Side-chain substitutions in a minibinder against a DUF1330 protein

The target is a bacterial DUF1330 domain-containing protein.

Target sequence: MAKGYWIGRVDVIDLEKYQTYVAANAAPFKEYGARFLVRGGEFEIGEGDARSRNVVIEFPSYDKALACYRSAGYQAAKALRDGASVADIIVIGGYDGAQPGD

Starting binder sequence: SIEEEMEKLLKELSKELKKEDFDLKKFAKIVASRVLAVQKKLKKKGYSEEDILEAMGKMFEELQKAMKEAEEERR

The two are predicted to dock like this:
Amino acid sequence: MAKGYWIGRVDVIDLEKYQTYVAANAAPFKEYGARFLVRGGEFEIGEGDARSRNVVIEFPSYDKALACYRSAGYQAAKALRDGASVADIIVIGGYDGAQPGD
Amino acid sequence: SIEEEMEKLLKELSKELKKEDFDLKKFAKIVASRVLAVQKKLKKKGYSEEDILEAMGKMFEELQKAMKEAEEERR
């Protein structure tokens, strides 16, 4: 079964409030099996526009990733970042098919 | 103490979870307002930001358990 993911692109406006959101979001992430693959890592813009902080979070399945986002715990945490960031977040299914080097 | 403030906050938020007219969007706004107020209070008392954030994380772990229980009871 394919994994599920969040891809988030974020500009942090108020770091203090954003850090409170980060402290709050750990509980729902843990409950839904979240695993950070990318967490504000170094990046270079290869083409187009980018935000300054980027995250990729892996979940056991698409349904788990979506359930986490919709959960009461995550939505309560999300409210803490109101006005503290501008973000684009998608919940997306993983790919289990053939790879070029197969 | 930080622990006392977090226990008060958790009790207050748990009470909101059990209201008959519970609404997730209203609850999320209450959480945000109350958490920020407590955070400001603790900073004014001289607690470090690191200690406050750690305690908040633990409080949110307990709140997550309470939310899950309340959700199951509403089924």

All structures and outcomes here are computed predictions, unconfirmed by experiment.

The first step changes the binder from E to K at position 20 and from E to L at position 49. E20 lies in a loop with no lasting target contact, while E49, on helix 3, sits near the target's similarly charged E16. The prediction is enhanced binding, and this variant becomes the incumbent, the best design so far and the base for further substitutions. K20 remains out of contact, L49 packs against target E16, and binder L36 gains contact with target L80. Relief of charge repulsion is a likely reason, although neither substitution is tested alone.

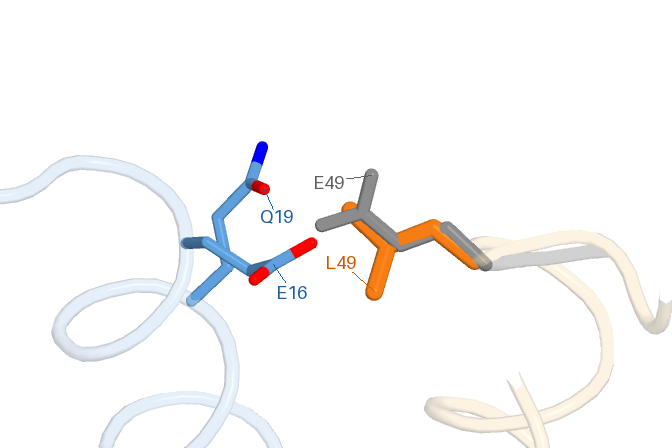
E to L at position 49, with the old side chain in gray, the new one in orange, and target E16 and Q19 in blue. In every panel, a dashed line is a polar contact in that particular model; some don't hold up in repeat predictions, and the text doesn't count them.

The next step alters helix 2: F to W at position 27, V to L at 35, L to D at 36 and K to H at 43. F27 grazes target A76, V35 and L36 meet target L80, L36 also meets target K17, and K43 forms a salt bridge with target E16. With these substitutions, the complex is predicted to form far less readily, and the incumbent stays. W27 and L35 rest on target A76 and L80 respectively, but D36 and H43 disengage, and binder Q39 shifts its hydrogen bond from target T20 to E16. Lost nonpolar packing and the lost charge pair may both contribute.

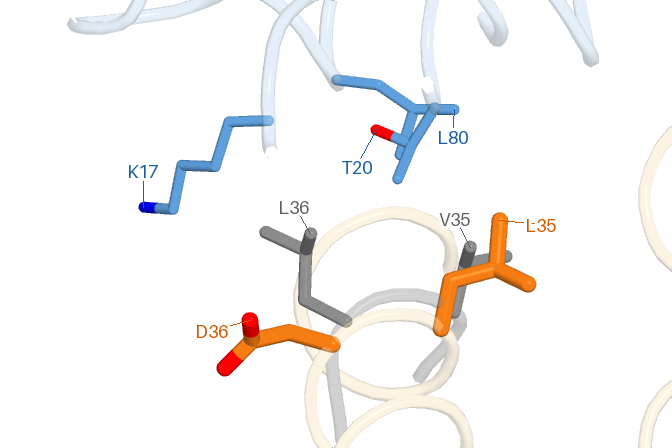
V to L at position 35 and L to D at position 36, with target K17, T20 and L80.

K to Y at position 43 replaces only the lysine that packs and pairs with target E16. It is worth a look because it is predicted to impair binding severely, and it is not kept. The tyrosine only brushes the glutamate, which suggests that a neutral ring cannot stand in for a flexible, positively charged chain.

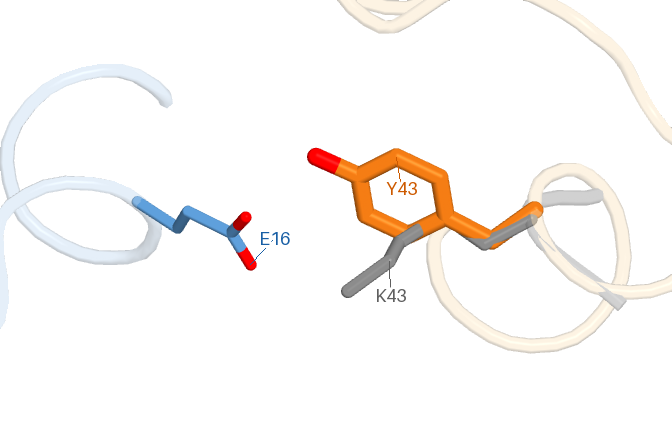
K to Y at position 43, with target E16.

M to W at position 67 enlarges a helix 3 residue lying against target A72 and G73. The predicted effect is reduced binding, so methionine stays. Tryptophan retains only target A72, while binder L36 and Q64 lose target K17 and A27 respectively. Alanine and glycine leave the target backbone close at hand, and a rigid indole may not fit there without shifting the binder.

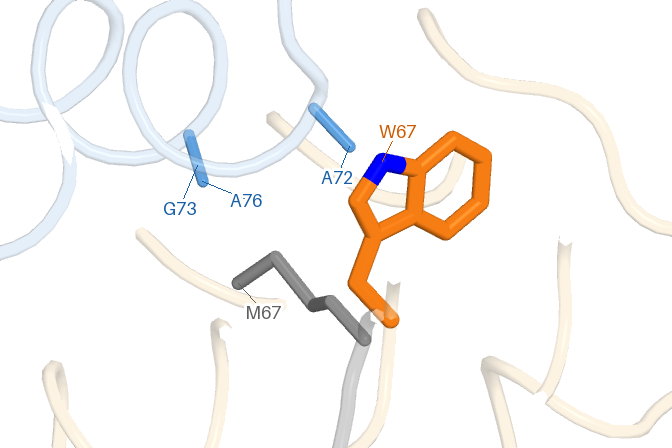
M to W at position 67, with target A72, G73 and A76.

L to N at position 53 replaces a helix 3 leucine that covers target Q19, T20 and A23. If the binder takes this substitution, its complex is expected to form far less readily, and the incumbent is unchanged. Asparagine reaches only target A23, and binder L36 loses target L80. A shorter, polar side chain probably covers this patch poorly and is costly to withdraw from water.

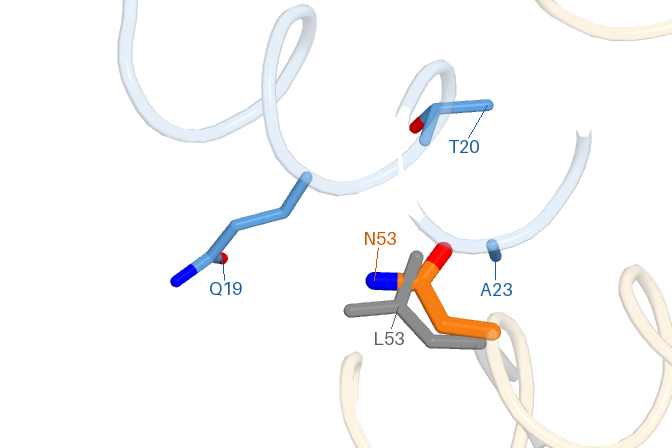
L to N at position 53, with target Q19, T20 and A23.

K to Y at position 43 returns, now with E to L at position 61. K43 pairs with target E16, and E61, on helix 3, skims target A27. The combination deserves attention because it greatly impairs predicted binding, and it is set aside. The variant cannot be placed reliably on the target, so its contacts explain nothing. The tyrosine is already costly alone, leaving the leucine's effect unknown.

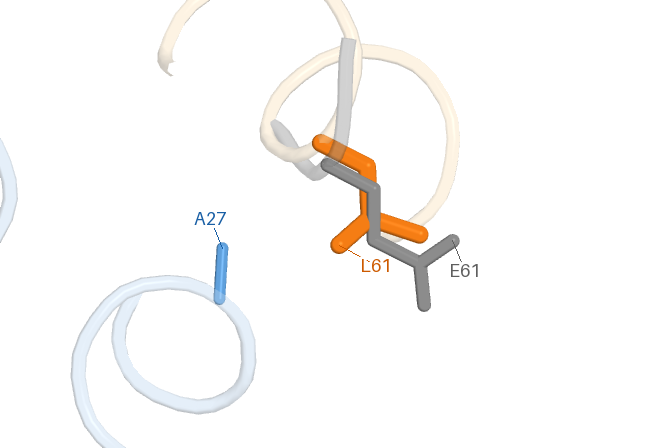
E to L at position 61, with target A27.

The following step combines A to G at position 37, Q to L at 39, G to A at 57 and M to I at 67. On helix 2, A37 has no settled target contact and Q39 hydrogen-bonds to target T20. On helix 3, G57 grazes target A23 and M67 covers target A72 and G73. The prediction is stronger binding, and all four enter the incumbent. G37 stays out of contact, while L39, A57 and I67 pack against target E16, A23 and A72 respectively, and binder M56 now meets target T20. Closer nonpolar packing may outweigh the lost hydrogen bond, but no single substitution can take the credit.

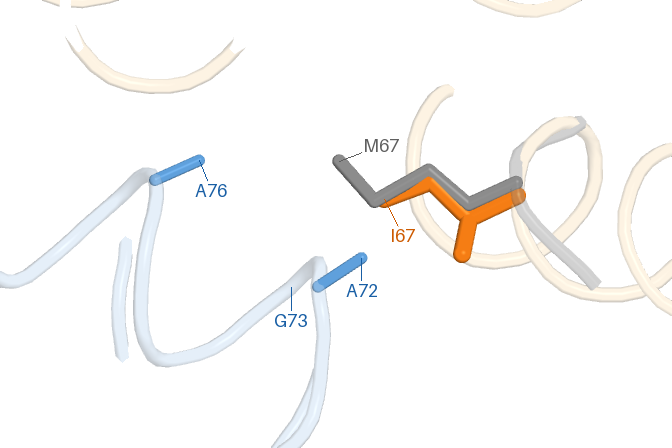
M to I at position 67, with target A72, G73 and A76.

L to V at position 24 shortens a helix 2 side chain resting on target A72 and Q75. With this substitution, the complex is predicted to form more readily, and valine joins the incumbent. It keeps the same partners, and binder A28 now also packs against target Q75. The smaller residue plausibly lets this end of the helix settle closer.

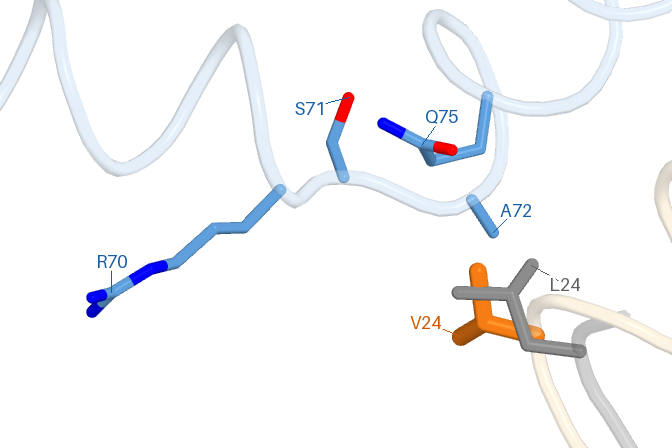
L to V at position 24, with target R70, S71, A72 and Q75.

A to L at position 57 enlarges the alanine that sits against target A23. The substitution is instructive because it is predicted to weaken binding greatly, and alanine is retained. Despite its size, leucine makes only glancing contact with target A23. The gap between the helices probably accommodates a methyl group and little more.

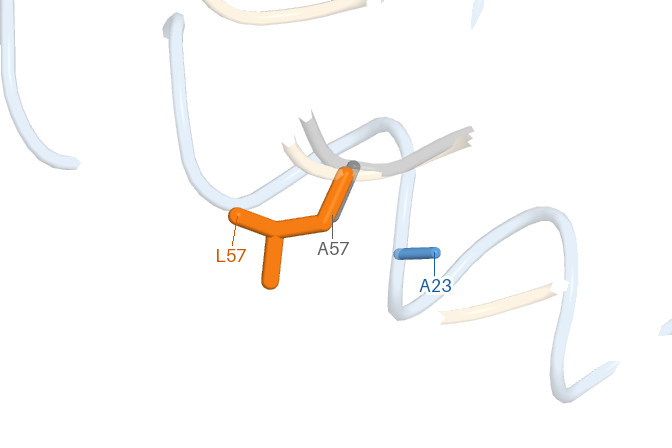
A to L at position 57, with target A23.

Another step joins A to L at position 57 with V to L at 24, M to Q at 56 and F to V at 60. A57 meets target A23, V24 target A72 and Q75, M56 target T20, and F60 target A24 and L80. The computed result is much weaker binding, and none is kept. L24 loses target Q75, V60 loses target L80, Q56 and L57 make only faint contact, and binder K68 loses its salt bridge to target E31. L57 and L24 each fare worse than the incumbent's residue in single comparisons, so the cost of the other two is uncertain.

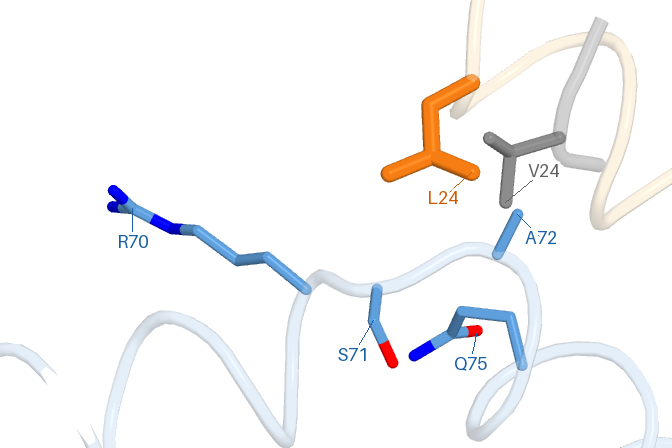
V to L at position 24, with target R70, S71, A72 and Q75.

Next come L to M at position 39, K to R at 43, L to F at 53 and E to F at 71. In the current incumbent, L39 only skims target E16 and T20, K43 pairs with target E16, L53 covers target Q19 and T20, and E71 on helix 3 grazes target A72. If the binder takes all four, its complex is predicted to form far less readily, so the incumbent stands. M39 packs against target T20, R43 keeps the salt bridge without lysine's packing, F53 adds target A23, and F71 remains marginal. Binder L36 and A57 lose target K17 and A23 respectively. Added bulk may displace these neighbors, though the contacts identify no single cause.

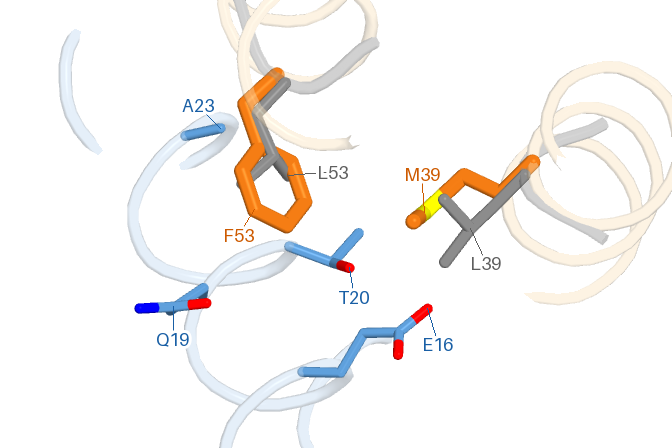
L to F at position 53 and L to M at position 39, with target E16, Q19, T20 and A23.

F to L at position 27 is paired with E to Y at position 61. F27 now lies across target A72 and A76, while E61 brushes target A27. The pair merits a look because it sharply impairs modelled binding, and it is dropped. Y61 gains packing with target A27 and K30, but L27 holds only target A76, and binder A28 and A32 lose target Q75 and L80 respectively. Poorer seating of helix 2 may outweigh the new contacts on helix 3.

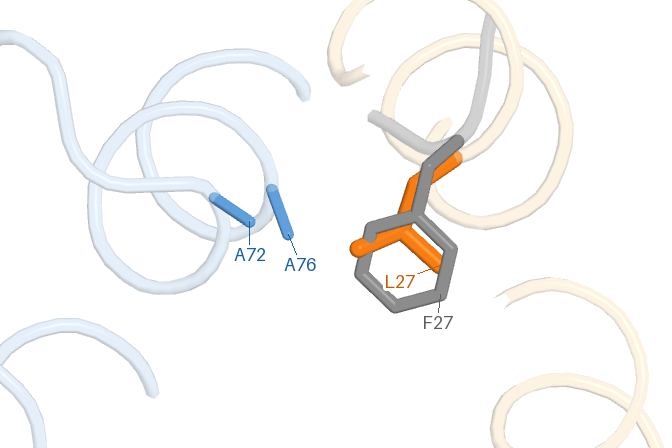
F to L at position 27, with target A72 and A76.

M to A at position 56 trims a side chain that rests on target T20. The prediction is essentially unchanged binding, and the incumbent keeps methionine. Alanine has no lasting target contact, but binder L39 now packs against target T20, which may compensate.

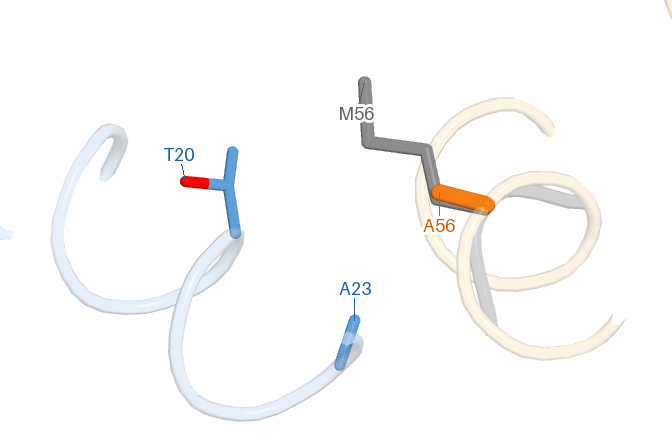
M to A at position 56, with target T20 and A23.

A further step makes F to M at position 27, A to R at 28, K to A at 43 and K to R at 68. F27 covers target A72 and A76, A28 meets target Q75, and K43 and K68 form salt bridges with target E16 and E31 respectively. So altered, the binder is expected to form its complex far less readily, and nothing is carried forward. R68 preserves its bridge, but A43 disengages and M27 loses target A72. R28 hydrogen-bonds to target Q75 and packs against target A79, yet approaches the target's positive K78. Binder V31 takes over target A79 and L80 from binder A32. The missing bridge, charge repulsion and shifted packing could each contribute.

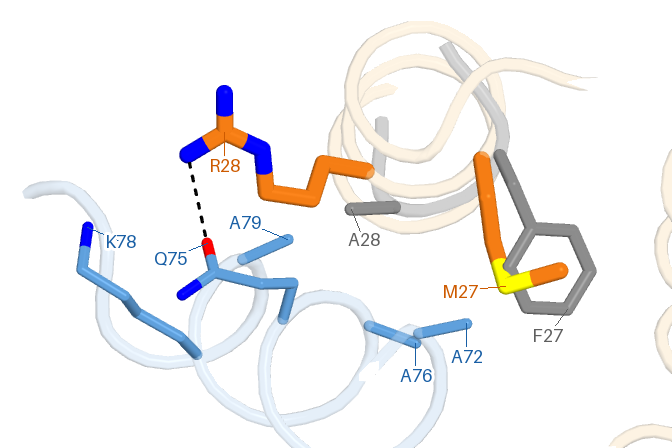
A to R at position 28 and F to M at position 27, with target A72, Q75, A76, K78 and A79.

F to T at position 27 accompanies Q to V at position 64. F27 rests on target A72 and A76, and Q64, on helix 3, on target A27, P28 and E31. This pair is of interest because it is predicted to impair binding greatly, and the incumbent remains. No dependable arrangement of the complex emerges, so new contacts cannot be assigned. Both replacements are shorter and branch near the backbone, which might cost reach and helix stability.

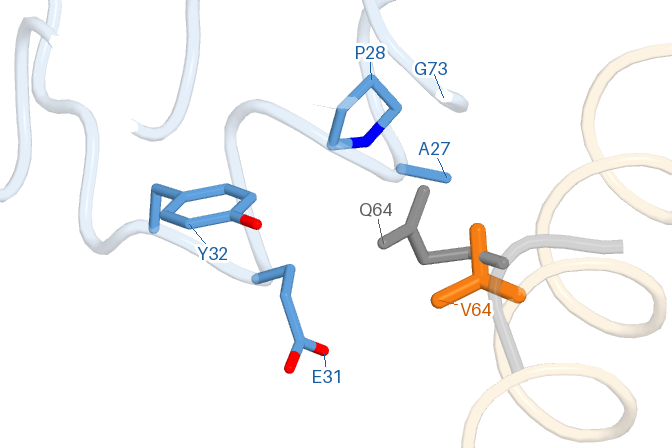
Q to V at position 64, with the variant overlaid on the incumbent's pose beside target A27, P28, E31, Y32 and G73.

The next step brings K to E at position 25, K to L at 45, A to G at 55 and Q to N at 64. Of the old residues, only Q64 has steady target partners, namely A27, P28 and E31. Predicted binding is about the same, and the substitutions are not adopted. The first three positions stay out of contact. N64 keeps target A27 and hydrogen-bonds to target E31, perhaps offsetting its reduced packing.

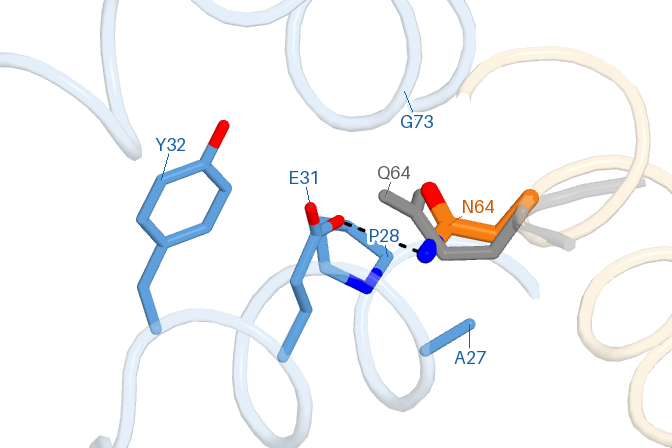
Q to N at position 64, with target A27, P28, E31, Y32 and G73.

K to N at position 43 puts a short amide in place of the lysine paired with target E16. With this substitution, the complex is predicted to form less readily, and lysine stays. Asparagine makes no sustained target contact, probably for lack of both reach and charge. The penalty is smaller than with tyrosine, whose bulk may carry an extra cost.

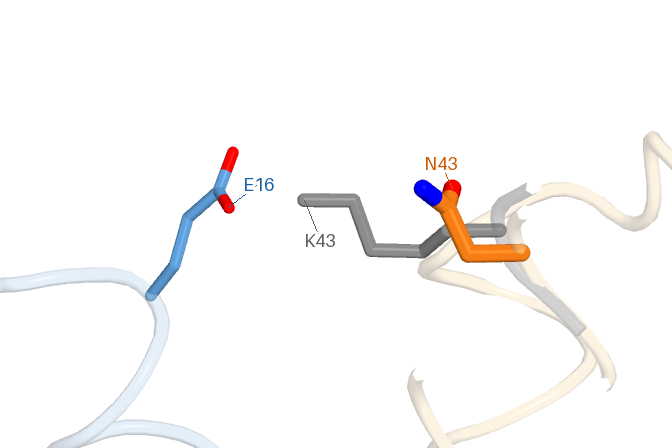
K to N at position 43, with target E16.

The best design overall is the incumbent carrying K20, V24, G37, L39, L49, A57 and I67. Its predicted binding is far better than that of the starting design, and its interface is modelled with confidence.

Final binder sequence: SIEEEMEKLLKELSKELKKKDFDVKKFAKIVASRVLGVLKKLKKKGYSLEDILEAMAKMFEELQKAIKEAEEERR

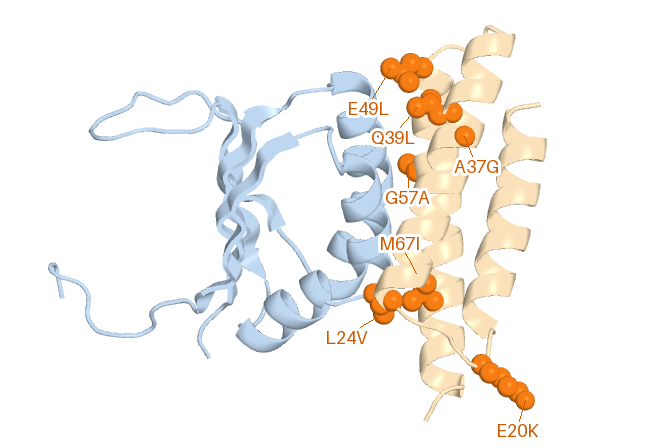
The whole final complex, with the target in pale blue, the binder in pale orange, and side chains that differ from the start as orange spheres.

Against this target, the predictions favor closely fitted nonpolar side chains over its alanine-rich helices, flanked by positive charges facing its glutamates. On binder helix 2, that means valine rather than leucine at position 24, with F27, A28, V31, A32, V35 and L36 covering the target helix from A72 to L80. On helix 3, it means a hydrophobic leucine at 53 against target Q19 and T20, a small alanine at 57 against target A23, phenylalanine at 60 spanning target A24 and L80, and a medium-sized nonpolar residue at 67. Support for F27, L36 and F60 comes only from contacts and combined substitutions. Position 56 tolerates alanine, and position 64 appears to accept either amide.

Near target E16, the predictions favor lysine at binder position 43 and, less certainly, a neutral leucine at 49, while binder K68 pairs with target E31. They argue against removing the lysine at 43, shortening 53 to a polar residue, adding bulk at 57 or 67 and, more tentatively, placing like charges beside target E16 or K78.